User: The target is the heme ABC exporter ATP-binding protein CcmA from Sphingomonas.

Target sequence: MLFSGVSFDLQSGDAAVVTGPNGVGKSSLIRIAASLLAPFEGSVTCDTAQALLTEASALDPDRTLIAALRFWAALDDKPVANTRIARALSALDLNALADIPVRLLSTGQRRRASIARVAASGAPVWLLDEPANGLDTVSIARLETLIAEHRATGGIALVATHLPLAIPHAQEIAL

Starting minibinder: MTEAELRALVERAFPPGTVVEQIQFFEEDGVPYAFVIVTITQPDGGPRLLGKIVDVTDSDDPDQREEIVDELRRLLQ

This is the structural model for those sequences.
Amino acid sequence: MLFSGVSFDLQSGDAAVVTGPNGVGKSSLIRIAASLLAPFEGSVTCDTAQALLTEASALDPDRTLIAALRFWAALDDKPVANTRIARALSALDLNALADIPVRLLSTGQRRRASIARVAASGAPVWLLDEPANGLDTVSIARLETLIAEHRATGGIALVATHLPLAIPHAQEIAL
Amino acid sequence: MTEAELRALVERAFPPGTVVEQIQFFEEDGVPYAFVIVTITQPDGGPRLLGKIVDVTDSDDPDQREEIVDELRRLLQ
Repeated sequence: MLFSGVSFDLQSGDAAVVTGPNGVGKSSLIRIAASLLAPFEGSVTCDTAQALLTEASALDPDRTLIAALRFWAALDDKPVANTRIARALSALDLNALADIPVRLLSTGQRRRASIARVAASGAPVWLLDEPANGLDTVSIARLETLIAEHRATGGIALVATHLPLAIPHAQEIAL
Repeated sequence: MTEAELRALVERAFPPGTVVEQIQFFEEDGVPYAFVIVTITQPDGGPRLLGKIVDVTDSDDPDQREEIVDELRRLLQ
């Protein structure tokens, strides 16, 4: 019964926040949603590429942080990847760590690095699973600013969180 | 209900040109659900991302299938 009322309708600049009691499958919902934006073939009516943040960093532990981010940028077909990487590193206070192998980053540093990967992706849709976990107060504020900037450019954010995040005018999806 | 059958209902519910991004079945507390996600290209070219979890209990019943279509259409309103 509870799940049958769940819906969302997100347009450019919109965000939604998925909340629910512990043990409800909201992270599974985010992962299911993460497959929703395959590239369109033929005529392009919508660029729906997505970037997914989960508990896994998706960064090669043997690469330096900057090399790991460049690896992901090389897989996408979006312009100005080096500019997006530089902005993401600066926004998340990671410039001093750019040449450090990912395996040597602390848990909190790896979390900020994972968020940087999403921010640098150029994807119009962000799917963020518990993005505030492992972040201190300053880093949570940086995350909130990144989400706000993404939305200001017409991006969409779908966020699953148990922790408070300031996401103005987000649709609430209570599971 | 099969994925192909639900896809046909989803395609019926939404305007021509809608892309069905995902149909994912799951079960919670013995109730079968499907997570349906579509994208619609707006007139300005921007994305519109619509998602809904539908209860697919008794979905072989034609009346229940019509209710699923009606629920999906209500996302457009």

All structures and binding changes here are computational predictions, not measurements.

Should the binder edits T39D+L75Y be avoided?

Reply: Yes, predicted binding drops. T39 in strand 2 has no steady target contact, and L75 in helix 2 only grazes the target's S7, F8 and D9. The variant cannot be placed reliably, so neither edit can be singled out.

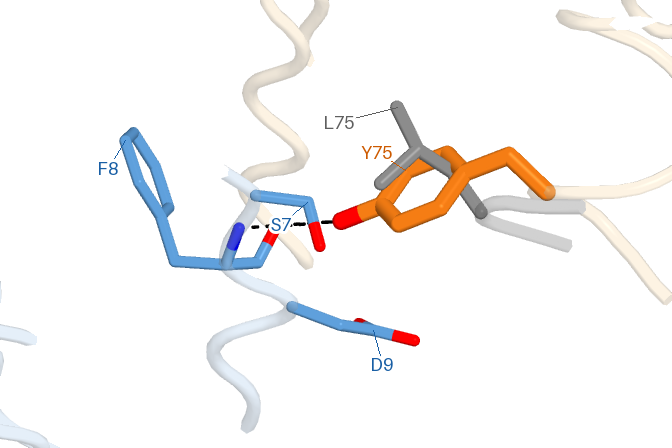
L75Y beside target S7, F8 and D9, with the old side chain gray, the new one orange and target residues blue. In every panel, a dashed line is a polar contact in that particular model; the text goes by what most predictions agree on, which may be fewer bonds.

User: Does R48Y+K52D undermine what the running best does well?

Reply: Yes, it severely undermines modelled binding. In strand 3, R48 forms a salt bridge with target D9, while K52 hydrogen-bonds to the backbone of target S4. Losing both positive side chains probably costs these links, though the variant has no dependable pose.

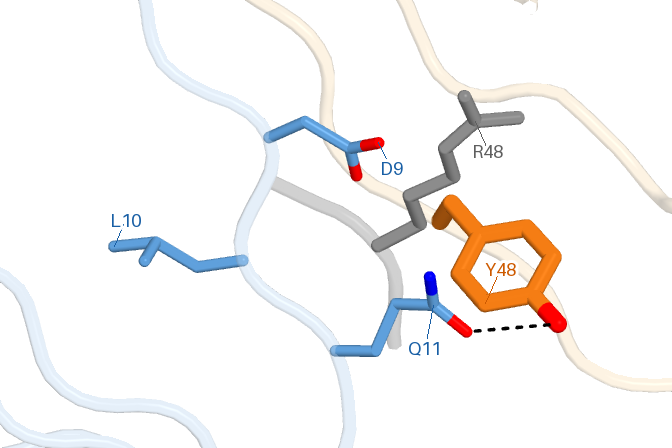
R48Y beside target D9, L10 and Q11.

User: Is the R48P variant a stronger or weaker binder?

Reply: Far weaker, the model predicts, with no clear placement. Proline cannot replace the salt bridge to target D9, and it may distort a strand that pairs with the target's backbone.

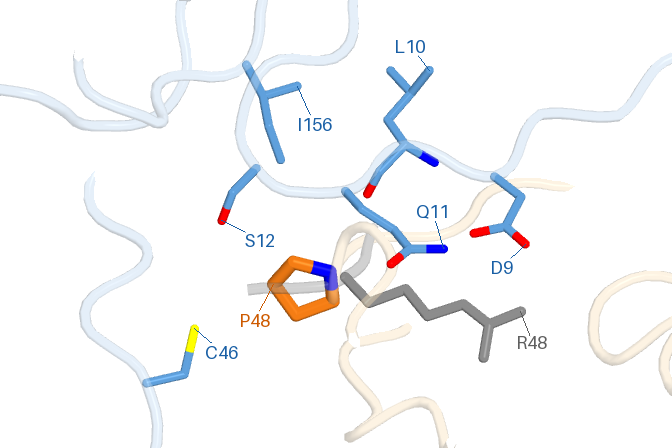
R48P overlaid on the earlier pose, near target D9, L10 and Q11.

User: Would you expect E21Q+L75F to destabilise the complex?

Reply: No, predicted stability stays about the same. Position 21 in strand 1 only brushes the target either way. F75 packs against target S7 and F8 more closely than leucine, but binder Q42 loses its hydrogen bond to target Q11, perhaps offsetting that. The start remains the running best.

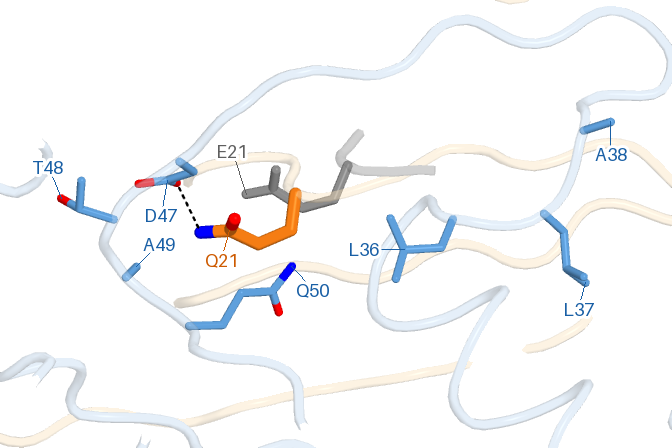
E21Q near target L37, D47, A49 and Q50.

User: Is the Q22L+I23L variant a stronger binder?

Reply: Yes, it is predicted to be far stronger and becomes the running best. In strand 1, position 22 gives up packing against target L36, while position 23, previously without steady contact, skims target E41, G42 and S43. The pose shifts, and binder L49 reaches target L158. Better seating may be the reason, but the edited residues' own contacts don't explain the gain.

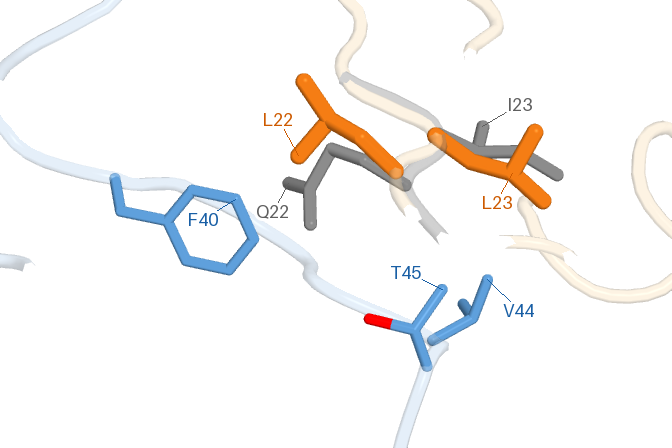
Q22L+I23L near target F40, V44 and T45, with the old binder overlaid on the new pose.

User: Should E71A be avoided?

Reply: No, it boosts predicted binding and is carried forward. E71 in helix 2 grazes target S4, whereas alanine makes no lasting contact. The benefit may be indirect, as binder T39 now meets target V125 and binder R48 rests against target Q11.

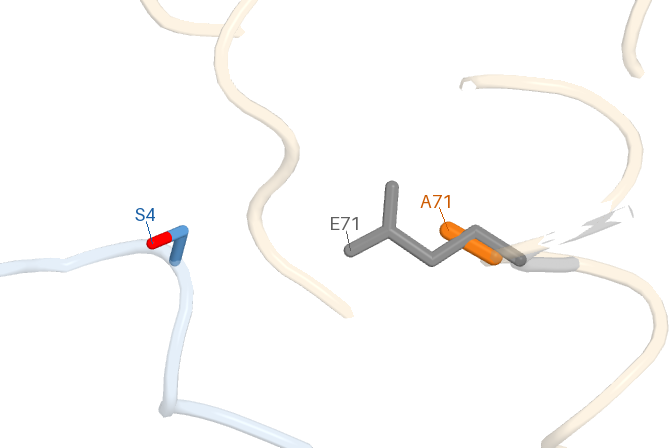
E71A beside target S4.

User: Does V20N+K52I undermine the running best?

Reply: Yes, computed binding weakens. In strand 1, V20's backbone hydrogen bonds to target D47 give way to N20 side-chain bonds with target D47 and Q50. I52 still touches target S7, but its nonpolar side chain cannot bond to target S4. The pose shifts, and either edit could be responsible.

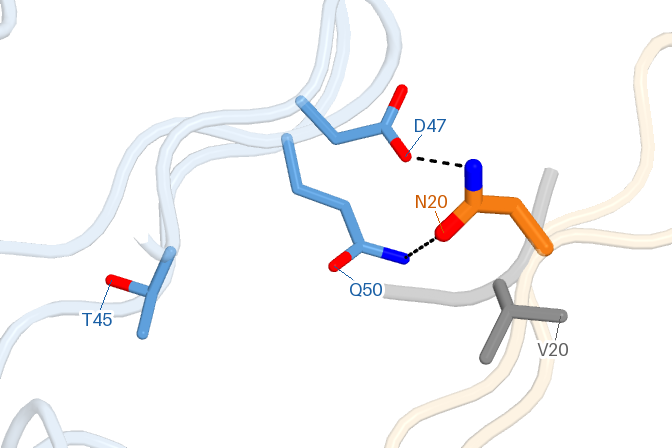
V20N near target T45, D47 and Q50.

User: Is the T39E+P47V variant stronger or weaker?

Reply: Weaker, by prediction. E39 still meets target V125, and V47 in strand 3 keeps proline's backbone bond to target S12 and packing with target P124 and I156. However, binder L49 loses target L158. A charge beside nonpolar V125 may also hurt, though this round doesn't isolate it.

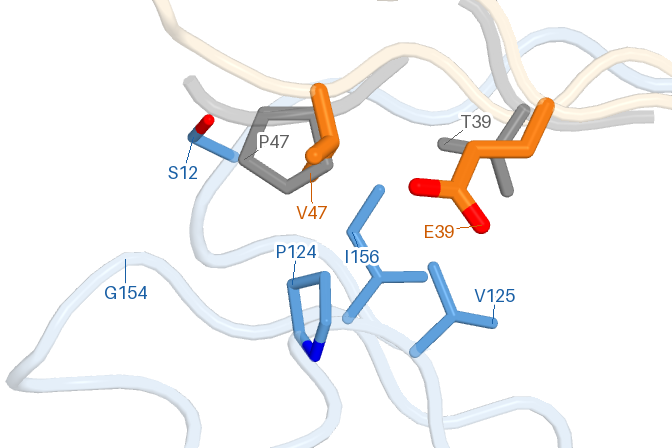
T39E+P47V near target S12, P124, V125 and I156.

User: Would you expect F35Q to destabilise the complex?

Reply: Yes, the modelled complex is less stable. F35 in strand 2 lies against target F8, while glutamine touches target L29 instead. A polar amide seems a poor substitute for an aromatic ring on this hydrophobic patch.

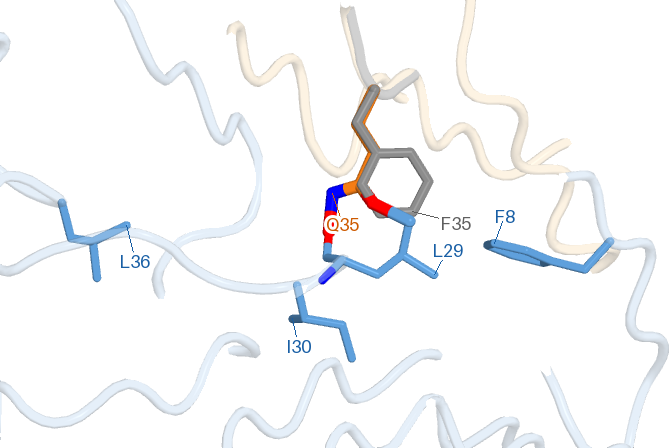
F35Q near target F8, L29, I30 and L36.

User: Is the I53M variant a stronger binder?

Reply: No, it is predicted to be weaker. Both residues pack against target F3 and V6 and pair with V6's backbone, but neighbouring binder K52 loses its bond to target S4. Branched isoleucine may hold strand 3 more firmly than flexible methionine.

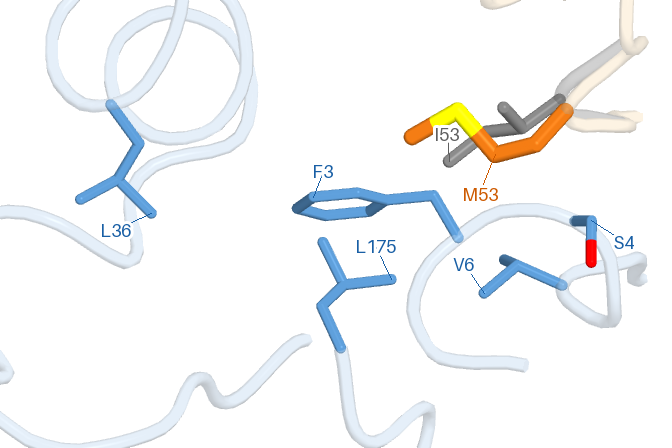
I53M near target F3, S4 and V6.

User: Should L23F be avoided?

Reply: Yes, expected binding drops. Leucine skims target S43, V44 and T45, while phenylalanine just reaches target L36. Binder T39 loses target V125 and binder K52 loses its bond to target S4, suggesting that the bulkier ring disturbs the fit elsewhere.

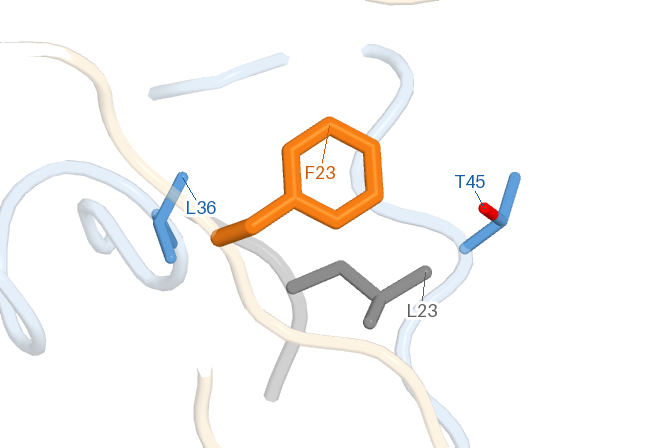
L23F near target L36 and T45.

User: Does L22N undermine the running best?

Reply: Yes, it weakens predicted binding. Leucine lightly touches target L36, V44 and T45, whereas asparagine packs against L36 and hydrogen-bonds to the backbone of target I32. But the pose shifts and binder T39 leaves target V125, which may outweigh the local gain.

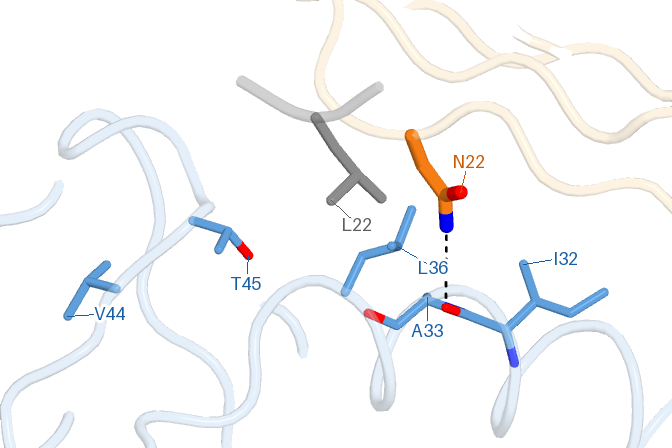
L22N near target I32, L36, V44 and T45.

User: Is the Q24E+K52A variant stronger or weaker?

Reply: Much weaker in the model. Position 24 in strand 1 goes from grazing target S35 and L36 to pressing a charge against nonpolar target I32. A52 touches target F3 and S7 but lacks lysine's bond to target S4. Binder F26, E28 and Y33 all lose their packing with F3, plausibly a major cost.

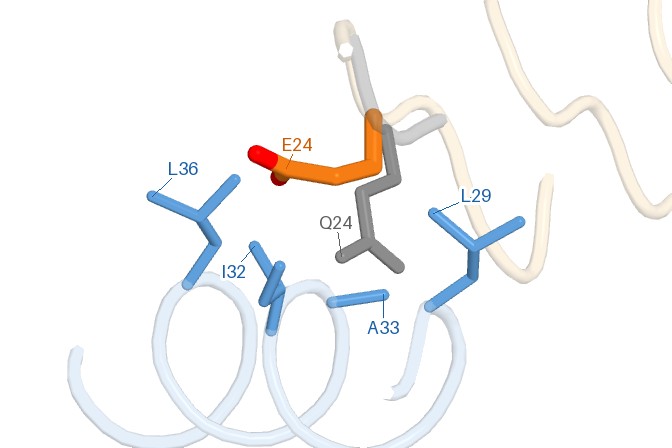
Q24E near target L29, I32 and L36, with the old binder overlaid on the new pose.

User: Would you expect L49Y to destabilise the complex?

Reply: Yes, the predicted loss is large. L49 in strand 3 nestles among target F8, L10, V125, I156 and L158. Tyrosine keeps the backbone bond to L10 and reaches target L37, but stops packing with F8, L10 and L158 as the pose shifts. It is probably too large for this pocket.

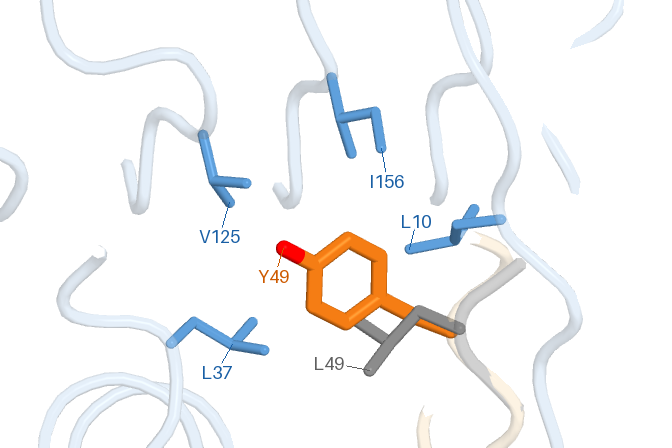
L49Y near target L10, L37, V125 and I156, with the old binder overlaid on the new pose.

User: Is the V20I variant a stronger binder?

Reply: No, it is predicted to be about equivalent, so valine stays. Isoleucine only brushes target T45 and C46 and lacks valine's backbone bonds to target D47. The contacts don't explain why that costs so little.

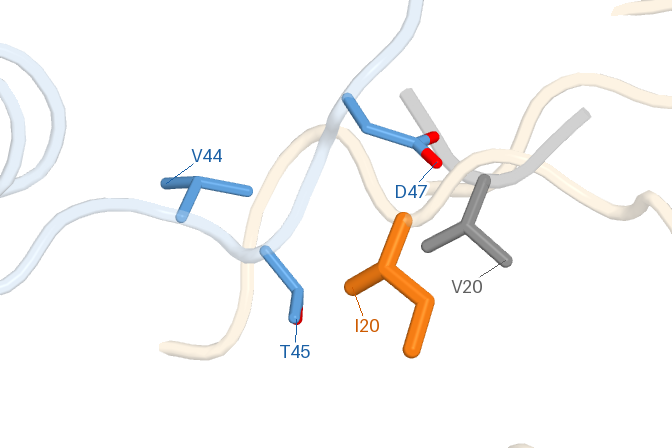
V20I near target V44, T45 and D47.

User: Should E28S+Y33D be avoided?

Reply: Yes, computed binding drops. E28 in strand 1 and Y33 in strand 2 both lean on target F3. Serine keeps that contact, but aspartate hardly reaches it, and the pose shifts. Losing the aromatic ring is a plausible cause, though the edits aren't separated.

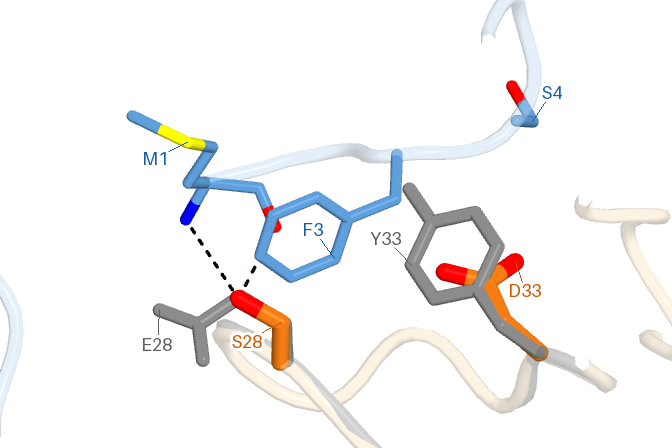
E28S+Y33D near target M1, F3 and S4.

User: Does L49N undermine the running best?

Reply: Yes, predicted binding falls sharply, and no trustworthy pose emerges. Asparagine is close to leucine in size but polar, so the pocket around target L10, V125 and I156 apparently needs hydrophobicity as well as fit.

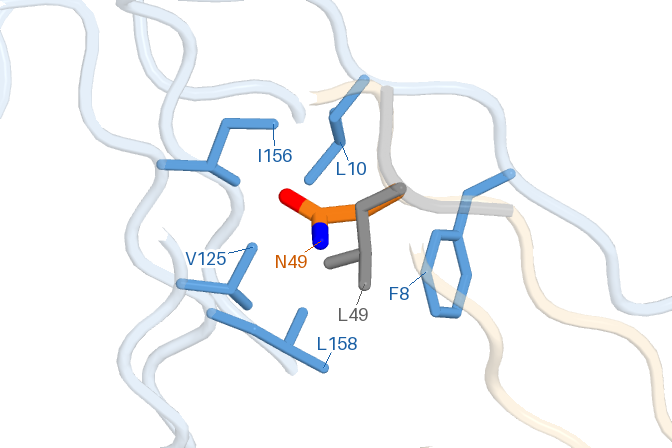
L49N overlaid on the earlier pose, among target F8, L10, V125, I156 and L158.

User: Which design is best overall, and what does this target want?

Reply: The best carries Q22L+I23L+E71A and is predicted to bind far better than the start.

Final sequence: MTEAELRALVERAFPPGTVVELLQFFEEDGVPYAFVIVTITQPDGGPRLLGKIVDVTDSDDPDQREEIVDALRRLLQ

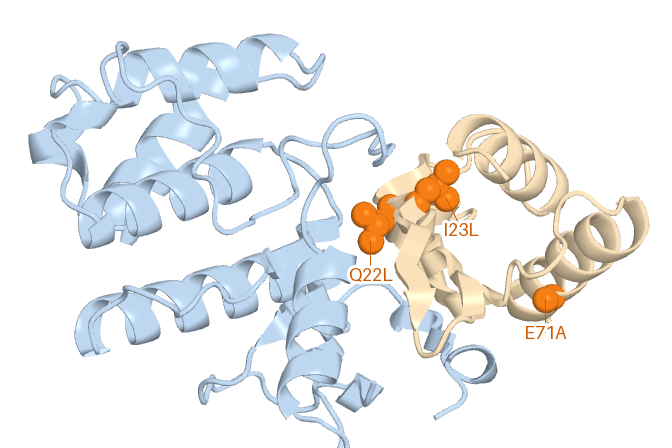
The final complex, with the target pale blue, the binder pale orange and the Q22L+I23L+E71A side chains as orange spheres.

The predictions favor a binder whose strand 3 pairs its backbone with target V6, F8, L10 and S12. Along that strand, they favor leucine at 49 for the hydrophobic pocket, arginine at 48 for target D9, isoleucine at 53 against target F3 and V6, and probably lysine at 52 for target S4, though it is only replaced alongside other edits. Aromatic binder residues cover the nonpolar surface, with F35 on target F8, and F26 and Y33 on target F3. At the margins, leucines at binder positions 22 and 23 are favored as a pair, alanine suits 71, and 20 accepts valine or isoleucine.

The predictions disfavor proline at 48, a bulky or polar residue at 49, polar amides at 22 or 35, phenylalanine at 23 and methionine at 53. Acidic residues at 24, 33, 39 and 52 are also suspect, on the evidence of paired edits only.